# Side-chain recognition of a bacterial DUF2147 protein by a minibinder

The target is a DUF2147 domain-containing protein from bacteria.

Target sequence: MKFKIALLTIFLTMTVGLNTSFAQQNLVEGFWLTQNERSVIETFKCDEGLCGKIHWIIDGGMTSDSENPDINLKNRPLCNLGILWGFSQNPSNPNVWEGGKIYKADDGDTYSATLSVKDANTLFVRGYVGLPIFGKSQTWTRVSPANYPSCGI

Starting minibinder sequence: MEVIETFEFDDLLERTYYDEEKKEAVYVALKKKEDGLELGILIKTPEGTKAYVFKAKDFEELKEILENLKGIDDEDLKEDIIDTIEIFLNQ

Modelled complex:
């Protein structure tokens, strides 16, 4: 009597479904509640790198560009106004976006700026004049646009 | 002169002071660097703006620079700047 041992051949199937690449979310993009909670800024990729615009303004907030030094621009709406532009991602630190500008409607001035992604929900926004050490930072918090309807509607 | 805001993130400290009566603002930023400390002080007054940049190897050198700084004659302001930097660096 010969016992035949059935050799169970386990096919090691490469699970193609495990090769689903997670698209790396660019955390600098999204909807950001400003530190004073008076506006939400949308950041997005644009031809010049990274851009941002005013998405939502608090009820009773400033609605015109009235502090702009150009008399021809004072009456333009702040809603959907581009206020961030010209940022480039730092090649050595992908969470840092630099070389850009921020327009502050409160004073009508444009500042040099750096954006730093702290975590998935936190953006540090630093505006400066001249040397980078002469600056001031704010913390912006990620929000859902479902909770902050566009002011352009 | 009153403290309006303090901001801290990683190697960066910022502190803002304002005097409503004099319409004077002081913006202080300290950056920790691999080889020392960089301190910027921006003073905005009705007469104009003054700017100071200091580089120091450590807190003791920076403290000496600030104590001897003749461009700022508010000794309480200098003391608060020094104390705030010391607290930040010892975290």
């Amino acid at each position: 009597m010969k016992f035949k041992i059935a050799l169970l051949t386990i096919f090691l199937t490469m699970t193609v479904g495990l090769n689903t690449s997670f698209a790396q979310q660019n955390l600098v993009e999204g909807f950001w509640l400003t530190q004073n909670e008076r506006s939400v800024i949308e950041t997005f990729k644009c031809d010049e790198g990274l851009c941002g615009k005013i998405h939502w303004i608090i009820d009773g907030g400033m609605t015109s560009d009235s502090e702009n030094p150009d008399i021809n621009l004072k009456n333009r709406p702040l809603c959907n106004l581009g206020i961030l532009w010209g940022f480039s991602q730092n090649p050595s630190n992908p969470n840092v976006w630099e070389g850009g500008k921020i327009y502050k409607a409160d004073d009508g001035d444009t500042y040099s700026a750096t954006l730093s992604v702290k975590d998935a929900n936190t953006l540090f926004v630093r505006g400066y004049v001249g040397l980078p050490i002469f600056g001031k930072s704010q913390t912006w918090t990620r929000v859902s646009p479902a909770n902050y309807p566009s002011c352009g509607i | 002169m009153e403290v309006i805001e303090t901001f801290e993130f990683d190697d960066l400290l910022e502190r803002t002071y304002y005097d409503e009566e004099k319409k004077e603002a002081v913006y202080v930023a300290l950056k920790k660097k691999e080889d020392g400390l960089e301190l910027g002080i921006l003073i905005k007054t009705p007469e104009g703006t003054k700017a100071y940049v200091f580089k120091a190897k450590d807190f003791e050198e920076l403290k000496e620079i600030l104590e001897n700084l003749k461009g700022i004659d508010d000794e309480d302001l200098k003391e608060d700047i020094i104390d705030t930097i010391e607290i930040f660096l010892n975290q």

All structures and binding outcomes described here are computed, not measured.

## The binder's sheet and the target's strands

The first design combines E5Q and V53A. On the binder's first strand, Glu5 hydrogen-bonds to target Gln35 and forms a salt bridge with target Lys136; on the fifth, Val53 packs against target Phe134. The result is a large predicted loss. Gln5 only grazes Gln35 and Ser137, while Ala53 still meets Phe134. The missing charge, the smaller hydrophobic side chain, or both may be responsible.

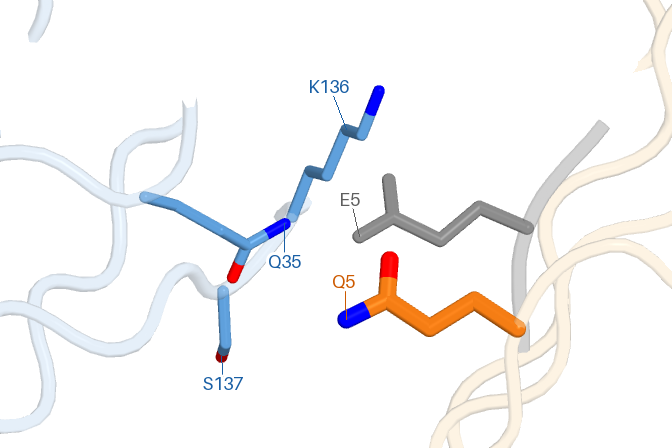
E5Q near target Gln35, Lys136 and Ser137, with the old side chain in gray, the new one in orange and target residues in blue. Dashes in these pictures mark polar contacts in a single prediction; the text counts only contacts that most of the models share.

A25E alters a third-strand position with no persistent target contact. The design ranks lower. Glu25 finds no partner either, and although a few contacts appear elsewhere, binder Glu5 and Glu14 both lose their hold on target Lys136. Local contacts do not explain the result.

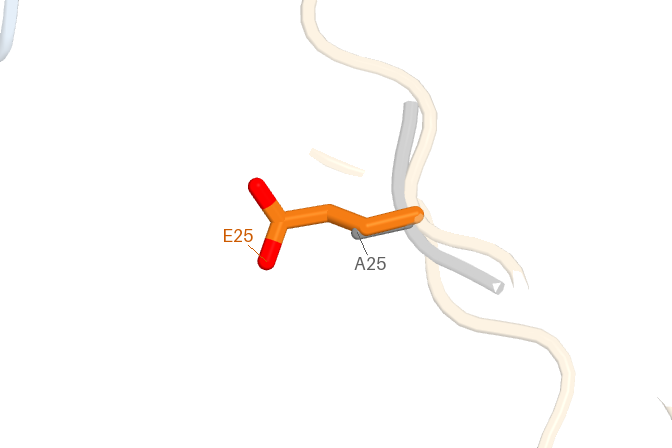
A25E, with the old binder laid onto the new pose and no target residue close enough to draw.

E5D, F7H and E14P come together. Besides Glu5, they replace Phe7, which lies against target Phe124, Ser137 and Gln138, and second-strand Glu14, which pairs with target Arg126, packs against Lys136 and Ser137, and hydrogen-bonds to the Ser137 side chain and backbone. The set is predicted to be strongly deleterious, and no reliable binding mode emerges. Proline cannot reproduce glutamate's polar bonds and histidine is less hydrophobic than phenylalanine, but their effects cannot be separated.

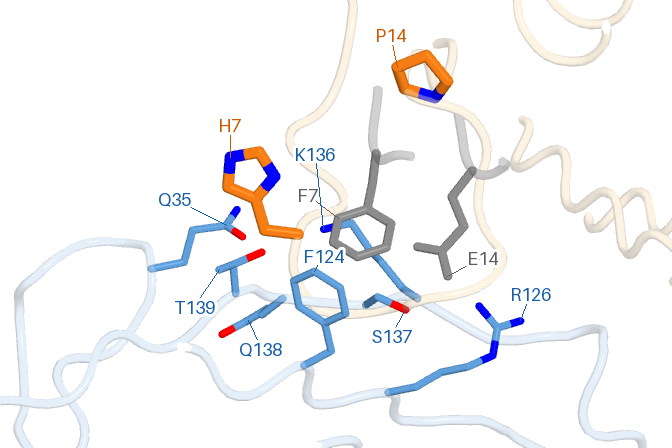
E14P and F7H laid onto the earlier pose, near target Phe124, Arg126, Lys136 and Ser137.

Another design carries F7I, again replacing the ring beside target Phe124, with A29M and G40M. Binder Ala29 rests on target Ile133, and Gly40 lies just at the edge of Ile133 and Phe134. This is predicted to destabilize the complex severely, leaving the binder's placement uncertain. Lost aromatic packing or crowding by the methionines could account for it.

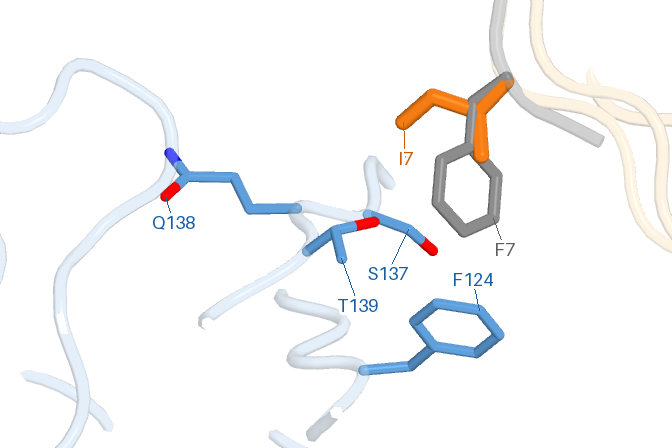
F7I laid onto the earlier pose, beside target Phe124, Ser137, Gln138 and Thr139.

## The hydrophobic loop and Lys136

V53P changes only the binder valine that touches target Phe134. It brings a predicted gain, and this becomes the working design. Pro53 keeps Phe134 and adds Leu131, so its compact ring probably fits this nonpolar loop better. Elsewhere, binder Phe9 picks up target Thr139, and Glu5 loses its hydrogen bond to Gln35.

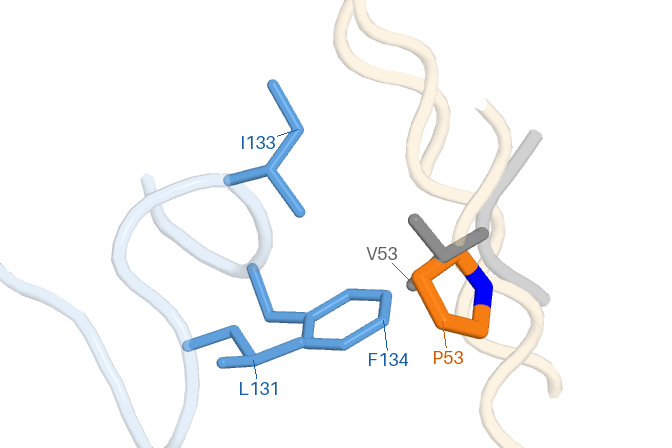
V53P beside target Leu131, Ile133 and Phe134.

Y27E and L42M replace third-strand Tyr27, which lies along target Lys136, and fourth-strand Leu42, which contacts Phe134. The pair is predicted to stabilize the complex, and both enter the working design. Glu27 keeps the packing and takes over the Lys136 salt bridge from Glu5. The longer, flexible Met42 reaches target Val129 as well as Phe134. Either change could supply the gain.

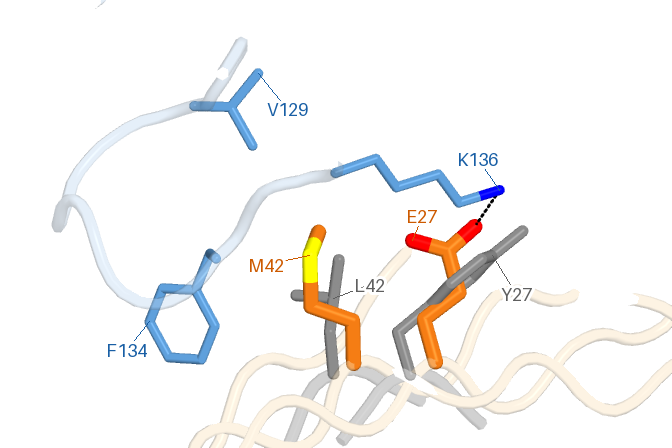
L42M and Y27E with target Val129, Phe134 and Lys136.

Next come E5Q, E27R and A51E. Binder Glu5 now only brushes target Lys136, Glu27 pairs with it, and fifth-strand Ala51 sits against Phe134. The design ranks far lower and has no dependable pose. Plausibly, arginine repels the lysine, or a carboxylate is poorly tolerated against the aromatic ring.

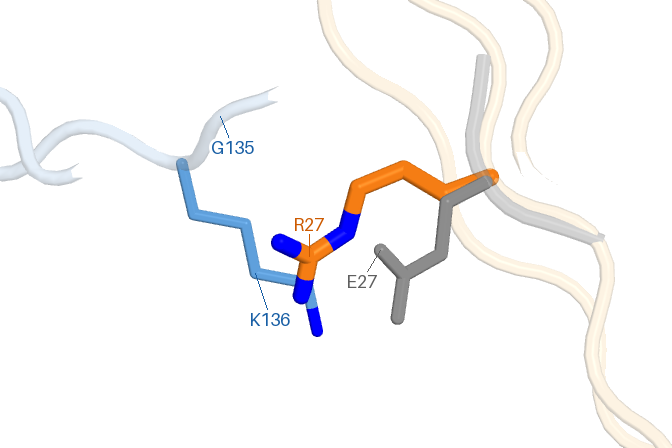
E27R laid onto the earlier pose, near target Gly135 and Lys136.

T16N and P53A change second-strand Thr16, at the fringe of target Lys136, and the proline spanning Leu131 and Phe134. A large predicted loss follows. Asn16 remains peripheral, Ala53 retains only Phe134, and binder Phe7 and Phe9 shed contacts around target Gln138 and Thr139, though Phe9 gains Ser116. Losing Leu131 is a reasonable explanation, but T16N may contribute.

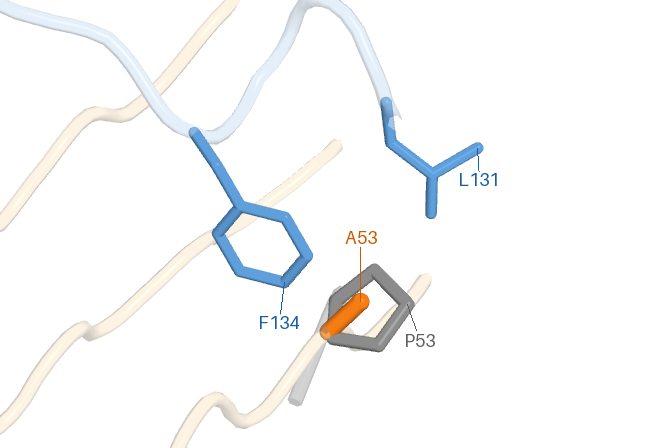
P53A beside target Leu131 and Phe134.

E14Q, E27D and L39I alter the binder glutamates paired with target Arg126 and Lys136, plus a leucine marginally touching Ile133. Together they are predicted to be highly deleterious. Asp27 keeps its salt bridge and Ile39 stays marginal. Gln14 retains Lys136 packing and the Ser137 backbone bond, but loses Arg126 and its other Ser137 contacts, making the missing charge a likely cause.

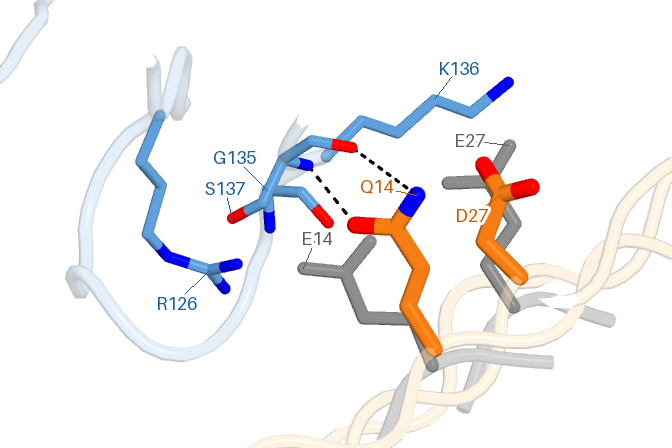
E14Q and E27D with target Arg126, Gly135, Lys136 and Ser137.

E27Y returns tyrosine to the position where glutamate packs and pairs with target Lys136. It is predicted to be neutral, and the working design keeps Glu27. Tyr27 still lies along the lysine, while binder Glu5 resumes the salt bridge. The two arrangements appear interchangeable, which points to Met42 as the source of the earlier gain.

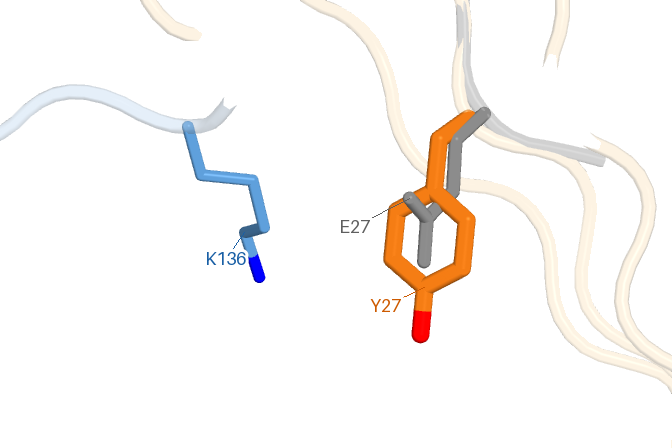
E27Y beside target Lys136.

## The nonpolar contacts on either side

F7A, I41S and P53V are applied together. Binder Phe7 covers target Phe124 and Ser137 through Thr139, Ile41 grazes Phe134, and Pro53 touches Leu131 and Phe134. The design ranks much lower, with no well-defined complex. Valine at 53 supported a pose in the starting design, so removal of the Phe7 ring or of hydrophobic Ile41 is the likelier reason none is found.

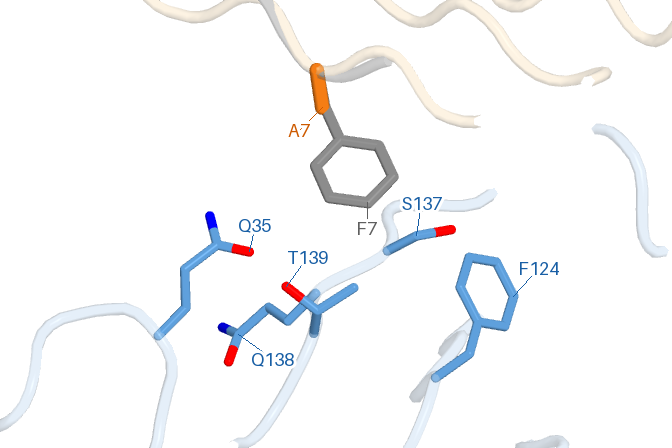
F7A laid onto the earlier pose, near target Gln35, Phe124, Ser137, Gln138 and Thr139.

E38D shortens a fourth-strand side chain that packs against target Ile133. The outcome is a predicted loss. Asp38 still touches Ile133 and binder Glu5 regains Lys136, but Met42 loses target Val129, and Phe7 and Phe9 lose Thr139. The shorter side chain may shift how the whole sheet sits.

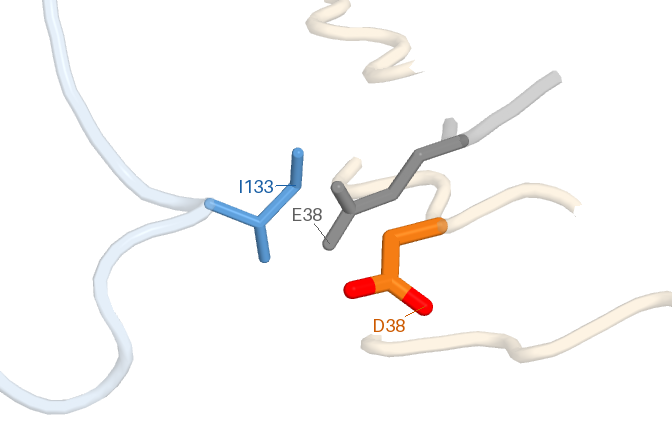
E38D beside target Ile133.

## Around Arg126 and the 135–137 strand

E14I places a branched hydrocarbon where binder Glu14 bonds to target Arg126 and Ser137. This single substitution is predicted to destabilize the complex greatly, and no credible pose remains. Isoleucine offers neither charge nor side-chain hydrogen bonds, probably leaving these polar target groups unsatisfied.

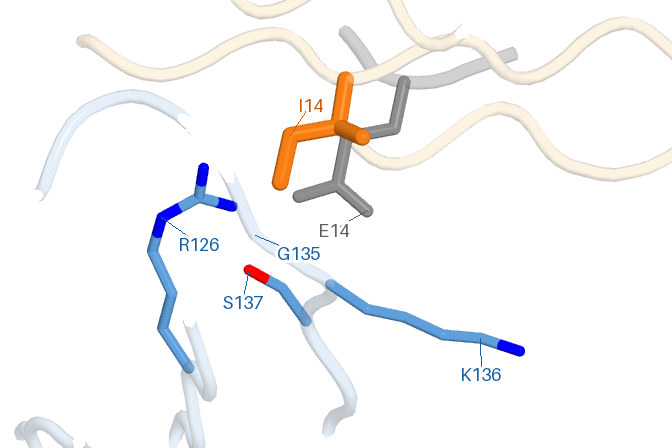
E14I near target Arg126, Gly135, Lys136 and Ser137.

L12M and E14R change second-strand Leu12, now against target Phe124, and the same glutamate. The predicted loss is large, and the binder cannot be placed with confidence. Arg14 would bring positive charge between target Arg126 and Lys136, a likely repulsion; the effect of Met12 is unresolved.

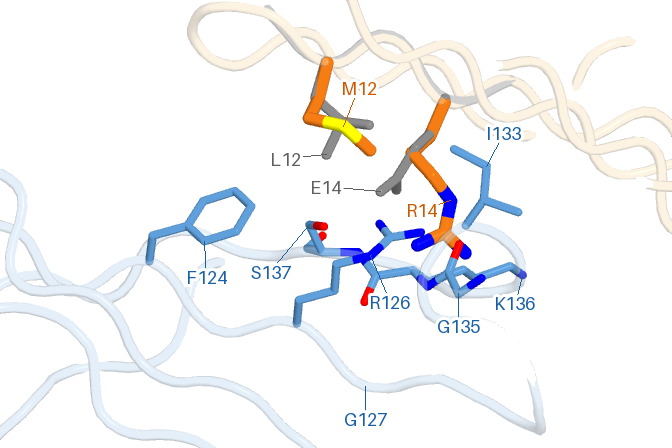
E14R and L12M laid onto the earlier pose, near target Phe124, Arg126, Lys136 and Ser137.

A29N, K31A and A51M act on binder Ala29, which contacts target Ile133, Lys31, which skims it, and Ala51, which meets Phe134. The combination is predicted to be beneficial and becomes the working design. Asn29 keeps Ile133 and adds hydrogen bonds to target Arg126 and the Gly135 backbone. Met51 packs against Phe134, Ala31 stays peripheral, and Phe7 loses Thr139. The new polar bonds and the larger nonpolar side chain are both plausible contributors.

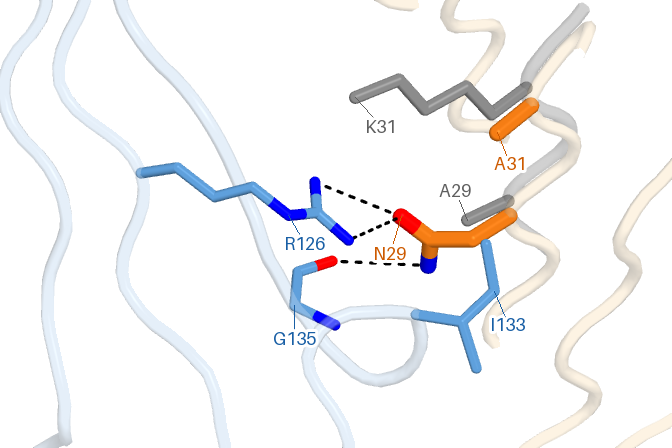
A29N and K31A with target Arg126, Ile133 and Gly135.

E14R and E38F replace the binder's partner for target Arg126 and Ser137, and the glutamate resting on Ile133. This design ranks far lower and yields no trustworthy pose. Charge reversal at 14 is again a probable cause, so little can be concluded about Phe38.

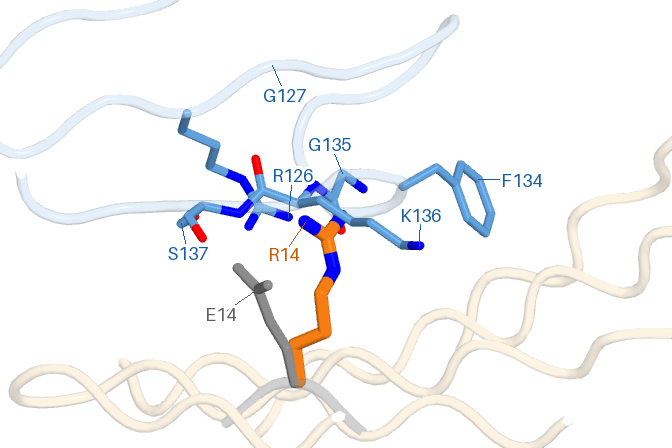
E14R laid onto the earlier pose, near target Arg126, Gly135, Lys136 and Ser137.

## What the target wants from a binder

The best design carries Y27E, A29N, K31A, L42M, A51M and V53P. It ranks far above the start, with a confidently predicted interface.

Final sequence: MEVIETFEFDDLLERTYYDEEKKEAVEVNLAKKEDGLELGIMIKTPEGTKMYPFKAKDFEELKEILENLKGIDDEDLKEDIIDTIEIFLNQ

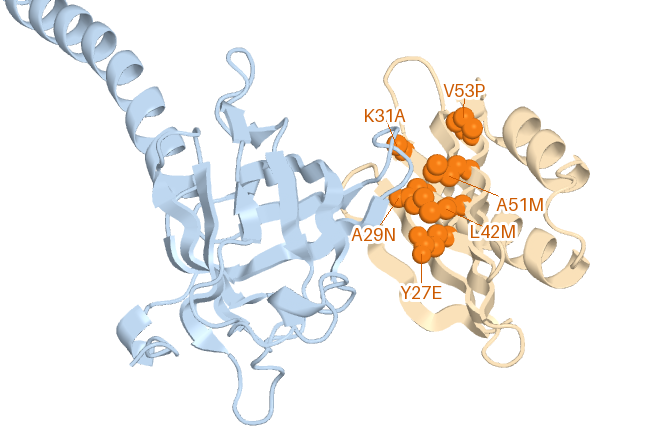
The final complex, with the target in pale blue, the binder in pale orange and the side chains that differ from the start as orange spheres.

The predictions favor a polar center flanked by hydrophobic packing. At the center, binder Glu14 engages target Arg126 and Ser137, and every design replacing it fares much worse. Asn29 adds bonds to Arg126 and Gly135. Target Lys136 accepts either Glu27, or Tyr27 with Glu5 supplying the charge.

On one side, binder Phe7, Phe9 and Leu12 cover target Phe124, while Asp10 pairs with Lys118. Keeping Phe7 looks prudent, although it is never changed alone. On the other, the predictions favor nonpolar side chains around target Phe134: Pro53 extending to Leu131, Met42 to Val129, and Met51 alongside, with glutamate preferred to aspartate at 38 against Ile133.

The same predictions argue against removing the charge at 14 and against glutamate at 25. On the less certain evidence of combined substitutions, they also disfavor positive charge facing Arg126 or Lys136, an acid at 51 and alanine at 53.